User: The target is a PilZ domain-containing protein from Bradyrhizobium, possibly just one domain of it, with a loop arginine that meets a cluster of acidic residues on an antibody Fv. What can we learn by varying the Fv?
The target sequence is MNNRIGERHEVLQAGTISFRGSAFDCTIHNISIGGANLEVGNGLKIPDSFRLLIDPEFGNRHCHVVWRKERRIGVAFD
The starting Fv is VH: EVQLVQSGAEVKKPGASVKVSCEASGYTFTSYDYNWVRQATGQGPEWMGWMDPGSGETGYAQKFQGRVTLTGDTSISTAYMELSSLRSEDTAVYYCARSEKDPRTQESYPFDLWGRGTLVTVSS VL: DIVMTQSPSILSASVGDRVTITCRASQTIWDDLAWYQQKPAEAPKLLIYKASTLQSGVPSRFSGSGSGTEFTLTISSLQPDDFGIYYCQQYLFGPFNFGQGTKVEIK

The predicted pose of the binder on its target:
């Protein structure tokens, strides 16, 4: 996460990582039109591609992992 | 023609195991995930689990964890469901159903093709 | 587990009627909802997925709507071939539970 596309906002918002019927809570630390910085729980095996569920009504985006560091995951939206 | 062909009806005693087969034809077996769903007379369908024949990965409903094993044999394009420690309440029709998979998106998909079902009767 | 609840349990209707079946999820599933039709002694048949997308080969009198926790299946003009049991299913989070079913029968 070093070159922003569009405006980024620090939000600390709840999100859900969804893949193949699994669901894991995450915290969205910042988000832009092109990607997001996510925090996940310890020991979770999060795949390189998944759907990020942001808003219970309409907010969901397919994304892929760009980087991983400790409990943080940087993703780009597809 | 595109179809899933299941093995024939089974009659089992309590405590036994059953293994139901589901052979895919008319399409590439490993391009899909395989789901197993059972339905007792007069009841709605009950999802049991899924299996990816390419990777061998599975996911089970907690109710069946420890009693069900889902496998596949890519050489004969066949998925299997084995249910152990059978009891009378396991009497049902057992269906296999395929769902698309997209390894790029990791989305879940609905079941667009079903086998005709296999009746498993558990009685003493 | 996400619980799917359908209403009504039984619906009596005449050929030509507009029929509406409701499905409620115990938590949001966004639009990861499918509708199936099951006739006696047959496997379920997929009608609609993603809440509102019609499966290929399914007649256009079938439609779906909704998102989040409330969903509907509508048959605009009921035909003789449409009598049977209808199930909704969520496929967002395992276990991929079905509703208990809605039987559509001849009035």
């Amino acid at each position: 996460m070093n070159n922003r596309i569009g405006e980024r906002h620090e939000v600390l918002q709840a999100g859900t990582i969804s893949f193949r019927g699994s669901a894991f809570d995450c915290t969205i630390h910042n988000i832009s039109i092109g990607g997001a910085n996510l925090e996940v729980g310890n020991g979770l095996k999060i795949p390189d591609s998944f759907r990020l569920l942001i808003d219970p009504e309409f907010g969901n985006r397919h994304c892929h992992v760009v980087w991983r560091k400790e409990r943080r995951i940087g993703v780009a939206f597809d | 023609e595109v179809q899933l062909v299941q093995s024939g009806a089974e009659v089992k005693k309590p405590g036994a195991s059953v293994k139901v087969s589901c052979e895919a034809s008319g399409y590439t077996f490993t391009s899909y995930d395989y789901n197993w769903v059972r339905q007792a007379t007069g009841q709605g369908p009950e999802w049991m689990g899924w299996m990816d024949p390419g990777s061998g990965e599975t996911g089970y409903a907690q109710k069946f964890q420890g009693r069900v094993t889902l496998t596949g044999d890519t050489s004969i394009s066949t998925a299997y469901m084995e249910l152990s420690s059978l009891r009378s309440e396991d009497t049902a029709v057992y269906y296999c159903a395929r769902s698309e998979k997209d390894p790029r998106t990791q989305e879940s998909y609905p079941f667009d093709l079903w086998g005709r079902g296999t009746l498993v009767t558990v009685s003493s | 587990d996400i619980v799917m609840t359908q209403s009504p349990s039984i619906l009596s209707a005449s050929v030509g009627d507009r029929v509406t079946i409701t499905c409620r999820a115990s938590q949001t599933i966004w639009d990861d909802l499918a509708w199936y039709q099951q006739k006696p002694a047959e496997a379920p048949k997929l009608l609609i997925y993603k809440a509102s997308t019609l499966q290929s080969g399914v007649p256009s009198r079938f439609s779906g709507s909704g998102s989040g926790t409330e969903f509907t299946l509508t048959i605009s003009s009921l035909q003789p071939d449409d009598f049977g049991i209808y199930y909704c299913q969520q496929y967002l989070f395992g276990p991929f539970n079905f509703g208990q079913g809605t039987k559509v029968e001849i009035k």

Reply: That arginine is Arg20, which forms salt bridges with Asp33, Asp52 and Glu57 of the heavy chain (HC). The light chain (LC) reaches the target's Arg51 and Leu53, on a nearby strand. All structures here are modelled, and all effects on binding are predicted from those models rather than measured.

Numbering runs sequentially along each chain, and residues without an HC or LC label are the target's. Each design is compared with the reference, the best so far.

User: LC Trp30, in CDR-L1, rests against Leu53, Asp55 and Pro56. Does LC p.Trp30His strengthen, weaken or preserve binding?

Reply: Weakens it, by this estimate. No reliable pose emerges, but histidine's smaller, more polar ring probably covers that patch less well.

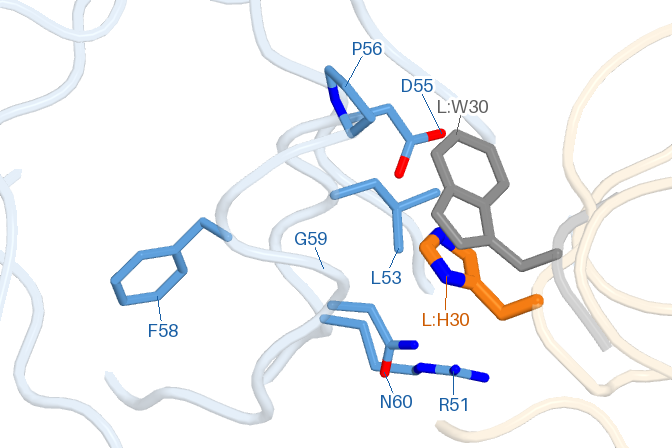
LC p.Trp30His near Leu53, Asp55 and Pro56, with the old side chain gray, the new one orange and target residues blue. Only one of the repeated predictions is pictured each time, with dashes for its possible hydrogen bonds; the text counts only contacts that most of the models share.

User: LC Asp32 forms a salt bridge with Arg51, and LC Leu92 touches Leu53. Does LC p.Asp32Asn/p.Leu92Lys hurt binding?

Reply: Yes, it is predicted to hurt badly. The model cannot place this Fv with confidence. Losing the acid or putting a charge beside Leu53 could each be responsible.

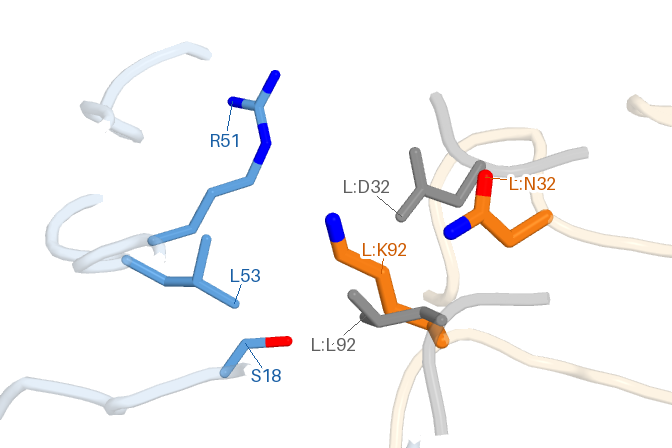
LC p.Asp32Asn/p.Leu92Lys with Ser18, Arg51 and Leu53.

User: HC Trp50, in CDR-H2, lies against Arg20. Does HC p.Trp50Tyr outperform the reference?

Reply: No, it is expected to underperform. Its pose is uncertain, though tryptophan's broader face plausibly supports the arginine better.

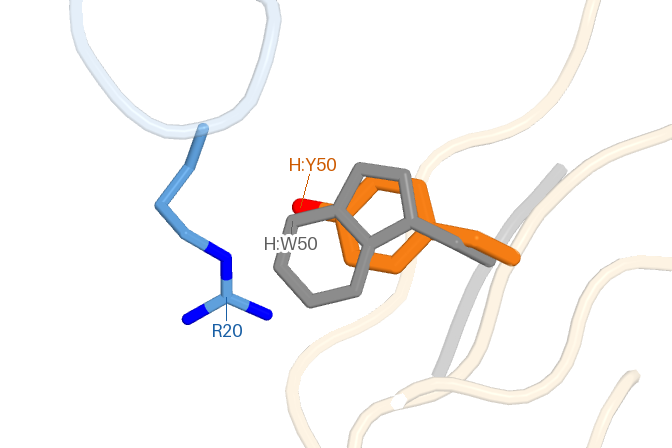
HC p.Trp50Tyr beside Arg20.

User: LC Lys50, in CDR-L2, sits near the similarly charged Arg51. Would LC p.Lys50Tyr bind more weakly or more strongly?

Reply: More weakly, the prediction says. Removing a repulsion ought to help, and without a trustworthy pose the loss goes unexplained.

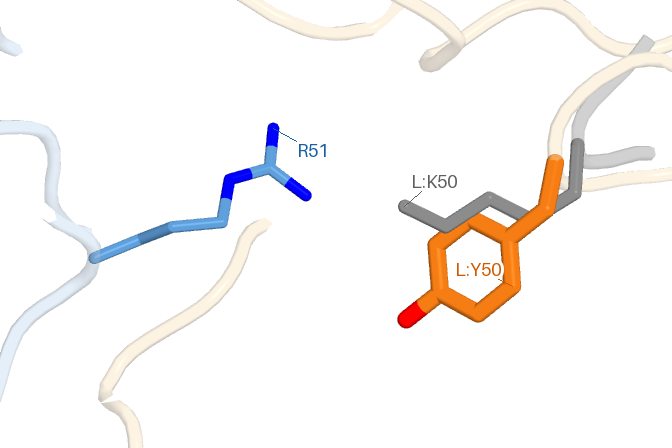
LC p.Lys50Tyr beside Arg51.

User: HC Arg104, in CDR-H3, has a backbone hydrogen bond with Ser49. Is binding better or worse after HC p.Arg104Lys?

Reply: Neither, it is predicted to be similar. The bond and the positive charge both survive, which probably explains the tolerance. The starting Fv remains the reference.

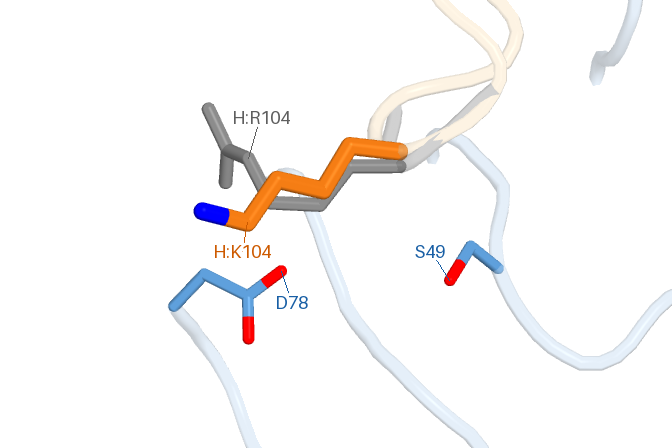
HC p.Arg104Lys with Ser49 and Asp78.

User: LC Phe96, in CDR-L3, leans on Gly21. Should LC p.Phe96Ile keep, gain or lose binding?

Reply: It is predicted to lose binding, with no dependable pose. A flat ring may fit against glycine's exposed backbone better than a branched side chain does.

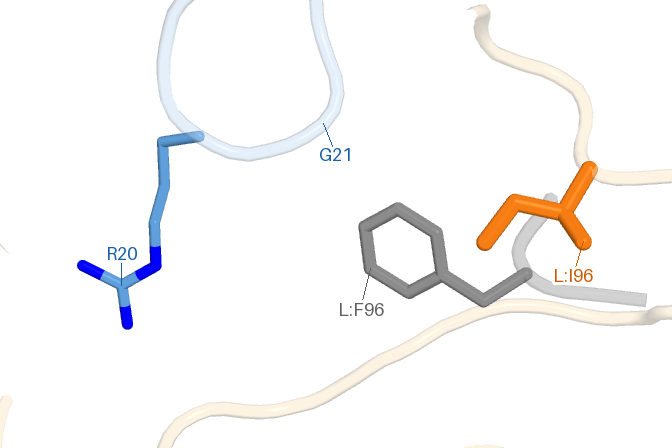
LC p.Phe96Ile near Arg20 and Gly21.

User: HC Ser108 hydrogen-bonds to the backbone of Gly21. What is your estimate for HC p.Ser108Pro?

Reply: Binding strengthens, by this estimate, and the design becomes the reference. Proline only grazes Arg20 and Gly21. LC Phe93 picks up Ser18, while HC Gln106 loses its backbone bond to Arg20 and HC Glu107 its packing against His62. Those contacts hardly explain a gain; perhaps proline stiffens CDR-H3 in a useful shape.

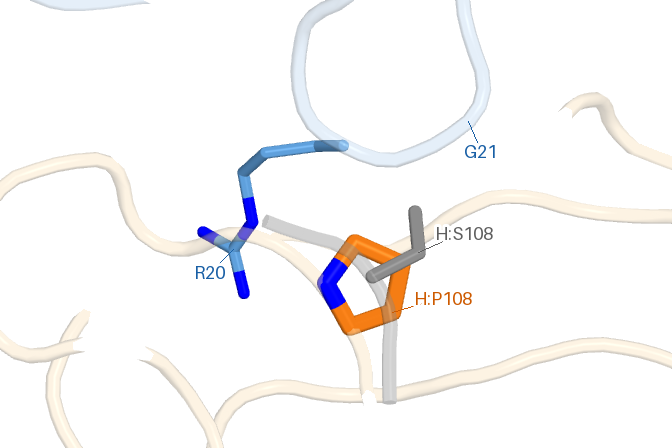
HC p.Ser108Pro near Arg20 and Gly21.

User: LC Phe93 now contacts Ser18, Ser22, Ala23 and Leu53. Does LC p.Phe93Lys hurt?

Reply: No, it helps greatly in the prediction, and is carried forward. Of those partners, lysine keeps only Ala23. HC Gln106 gains Phe50, LC Trp30 trades Gly59 for Thr16, and LC Leu92 leaves Leu53. Removing the ring may let the Fv settle differently, but the contacts give no clear cause.

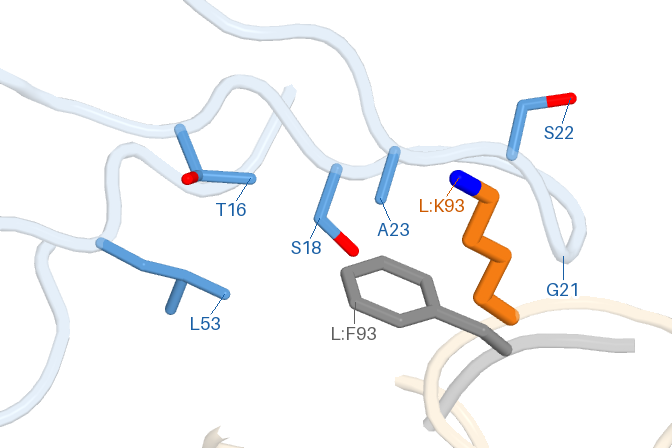
LC p.Phe93Lys with Ser18, Ser22, Ala23 and Leu53.

User: HC Gln106 nestles against Phe19, Ser49 and Phe50. Does HC p.Gln106Trp outperform the reference?

Reply: No, they are predicted to perform alike, so glutamine stays. Tryptophan touches Phe19 and Arg20, apparently exchanging one set of contacts for another of similar worth.

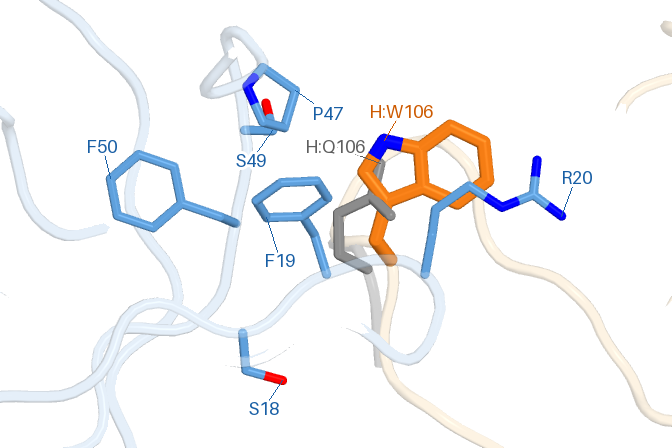
HC p.Gln106Trp among Phe19, Arg20, Ser49 and Phe50.

User: HC Asp52 pairs with Arg20, and HC Pro108 now rests on Arg51. Would HC p.Asp52Lys/p.Pro108Leu bind more weakly or more strongly?

Reply: Far more weakly, according to the model. Both new side chains touch Arg20, which loses its bridges to HC Asp52 and HC Glu57 and now has HC Lys52 and HC Lys101 nearby. Charge repulsion is the likely problem, although losing the proline may contribute.

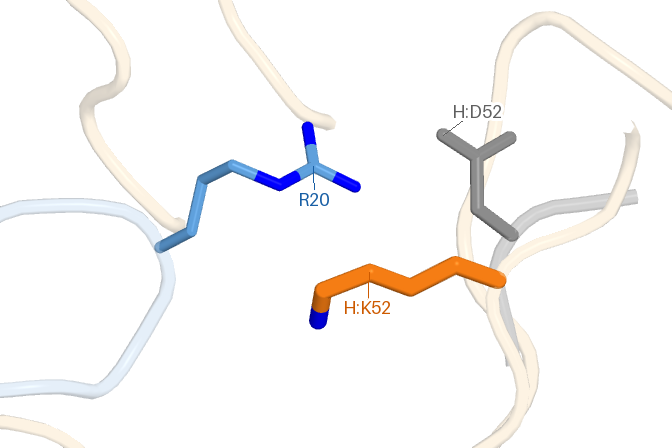
HC p.Asp52Lys beside Arg20.

User: LC Trp30 currently covers Thr16, Leu53 and Asp55. Better or worse after LC p.Trp30Val?

Reply: Much worse, as predicted. Valine merely brushes Leu53 and Asn60. Together with the histidine result, this suggests the position needs a large side chain to span the surface.

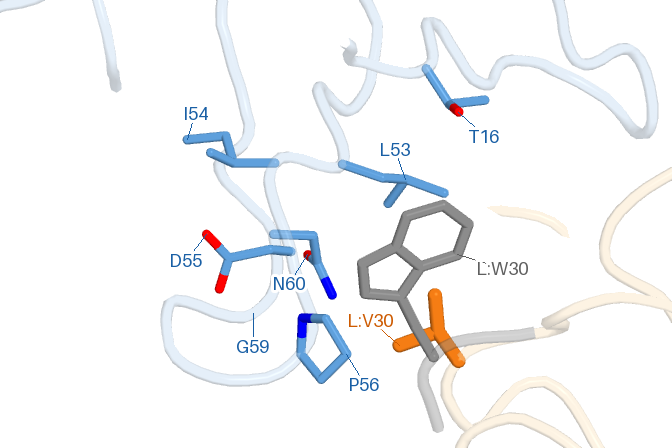
LC p.Trp30Val near Thr16, Leu53, Asp55 and Asn60.

User: HC Glu107 hydrogen-bonds to His62, and LC Asp32 still pairs with Arg51. Does HC p.Glu107Asn/LC p.Asp32Trp keep, gain or lose binding?

Reply: It is expected to lose a great deal. Asparagine moves to bond with Ser18 and touch Phe19, tryptophan lies against Arg51 and Leu53, and HC Thr105 slips off His62. Removing acids around Arg51 is a plausible cause, but the substitutions cannot be judged separately.

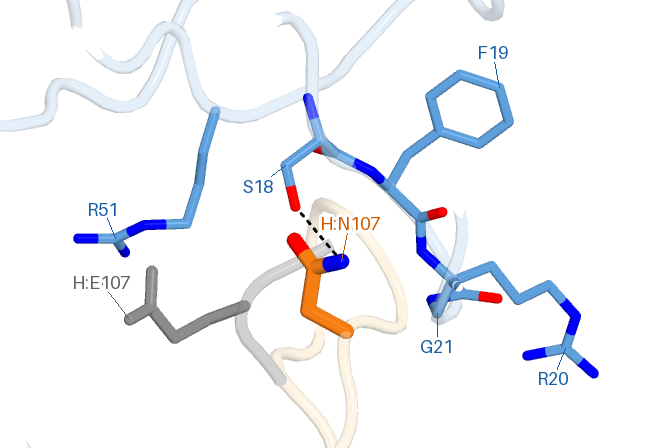
HC p.Glu107Asn near Ser18, Phe19 and Arg51, with the old binder overlaid on the new pose.

User: HC Gln106 contacts Phe19, Ser49 and Phe50, while LC Leu92 now touches Ala23. What is your estimate for HC p.Gln106Trp/LC p.Leu92Phe?

Reply: Binding strengthens, by this estimate, and both substitutions enter the reference. Tryptophan meets Phe19, Arg20 and Ser49; phenylalanine keeps Ala23 and reaches Leu53. Since tryptophan alone made little difference, the gain probably comes from phenylalanine's added hydrophobic contact, or from the pair together.

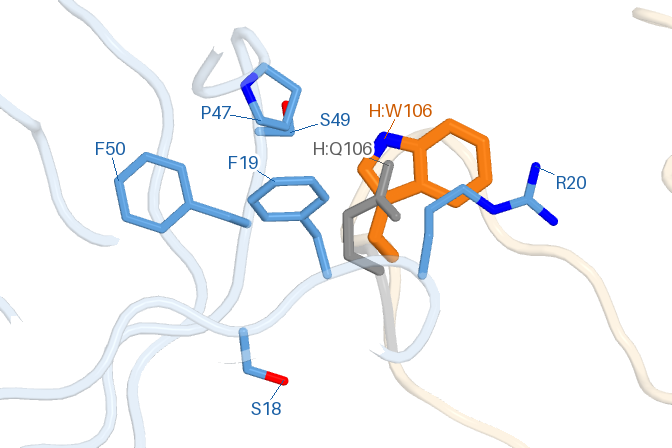
HC p.Gln106Trp with Phe19, Arg20 and Ser49.

User: With HC Trp106 against Phe19, Arg20 and Ser49, does HC p.Trp106Tyr hurt?

Reply: Yes, it hurts predicted binding. Tyrosine keeps those partners and adds Pro47, so the contacts leave the loss unexplained.

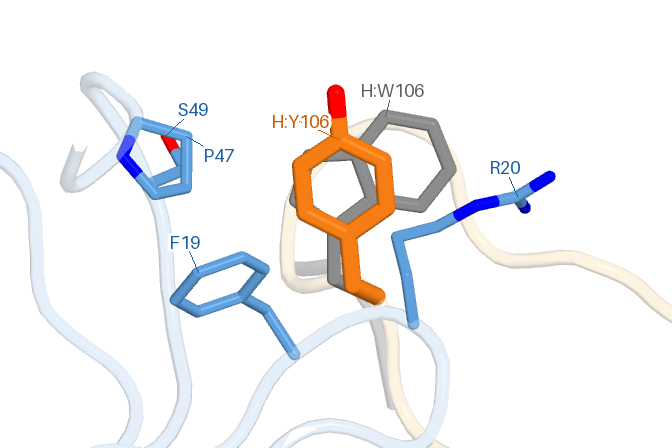
HC p.Trp106Tyr with Phe19, Arg20, Pro47 and Ser49.

User: HC Trp50 supports Arg20, and HC Thr105 touches His62. Does HC p.Trp50Asp/p.Thr105Ser outperform the reference?

Reply: No, it falls far short in the prediction. Aspartate forms a salt bridge with Arg20, but HC Asp52 and HC Glu57 lose theirs. Serine only skims Ser49 and Phe50, and a new bridge from HC Arg104 to Asp78 does not rescue the design. As with tyrosine earlier, Arg20 may miss the tryptophan, though serine could share the blame.

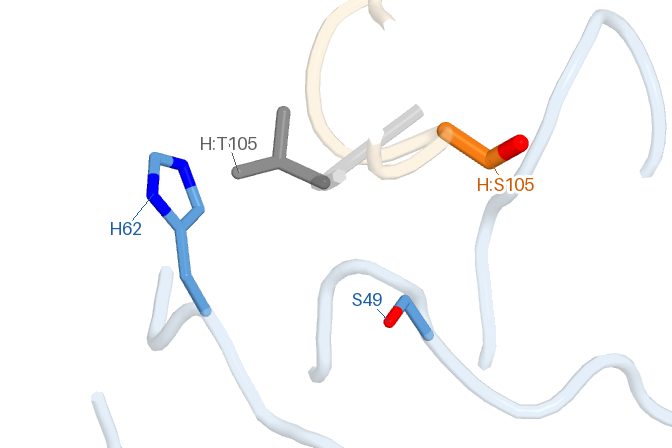
HC p.Thr105Ser near Ser49 and His62.

User: LC Phe96 still leans on Gly21. Would LC p.Phe96Tyr bind more weakly or more strongly?

Reply: Probably neither; the predictions are roughly equal, and phenylalanine stays. Tyrosine keeps the packing and adds a hydrogen bond to Gly21's backbone. Given the loss with isoleucine, the ring seems to be what matters.

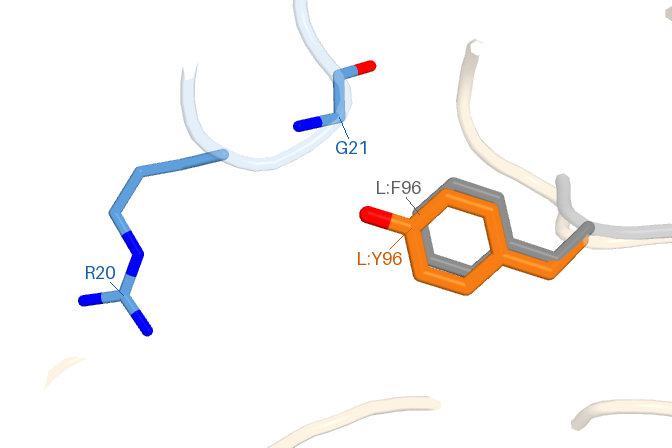
LC p.Phe96Tyr near Arg20 and Gly21.

User: LC Gly94 shares a backbone-to-backbone hydrogen bond with Gly21. Better or worse after LC p.Gly94Asn?

Reply: Neither, the model suggests, so the reference stands. The bond persists, presumably because it needs no particular side chain.

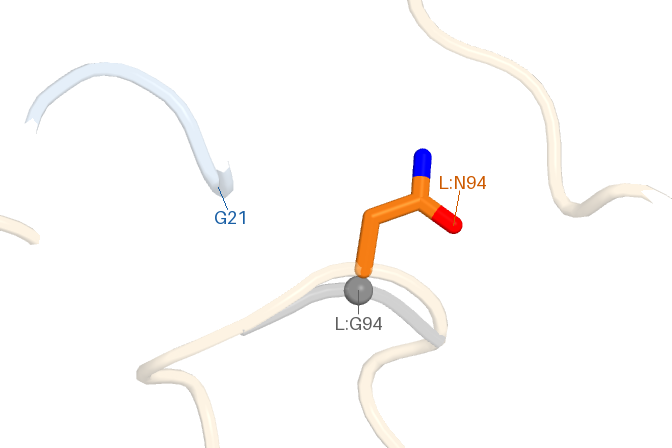
LC p.Gly94Asn beside Gly21.

User: Which design is best overall?

Reply: The one carrying HC p.Gln106Trp/p.Ser108Pro and LC p.Leu92Phe/p.Phe93Lys. It is predicted to bind far better than the starting Fv, with a confidently modelled interface.
Its sequence is VH: EVQLVQSGAEVKKPGASVKVSCEASGYTFTSYDYNWVRQATGQGPEWMGWMDPGSGETGYAQKFQGRVTLTGDTSISTAYMELSSLRSEDTAVYYCARSEKDPRTWEPYPFDLWGRGTLVTVSS VL: DIVMTQSPSILSASVGDRVTITCRASQTIWDDLAWYQQKPAEAPKLLIYKASTLQSGVPSRFSGSGSGTEFTLTISSLQPDDFGIYYCQQYFKGPFNFGQGTKVEIK

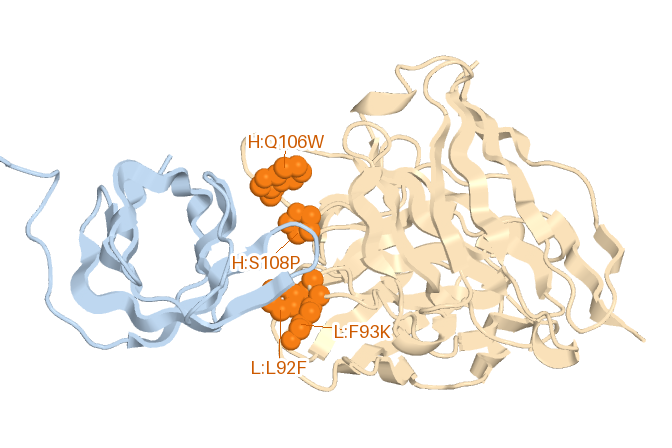
The whole final complex, with the target pale blue, the binder pale orange and side chains differing from the start as orange spheres.

User: What does this target want from a binder?

Reply: The predictions favor acids and aromatic support around Arg20: HC Asp33, HC Asp52 and HC Glu57, backed by HC Trp50. They also favor keeping LC Asp32 and HC Glu107 by Arg51, though that evidence comes from paired substitutions. Leu53 suits large rings, LC Trp30 and probably LC Phe92, while Gly21 suits an aromatic at LC 96.

In CDR-H3, proline is preferred to serine at HC 108, and tryptophan to tyrosine at HC 106. Lysine beats phenylalanine at LC 93, for unclear reasons. The backbone contacts at HC 104 and LC 94 tolerate the replacements tried.

The models argue against shrinking LC Trp30 or HC Trp50, putting positive charge beside Arg20, or stripping the acids near Arg51. They also warn against judging by contacts alone, since neither removing LC Lys50's apparent repulsion nor adding a hydrogen bond at LC 96 improves predicted binding.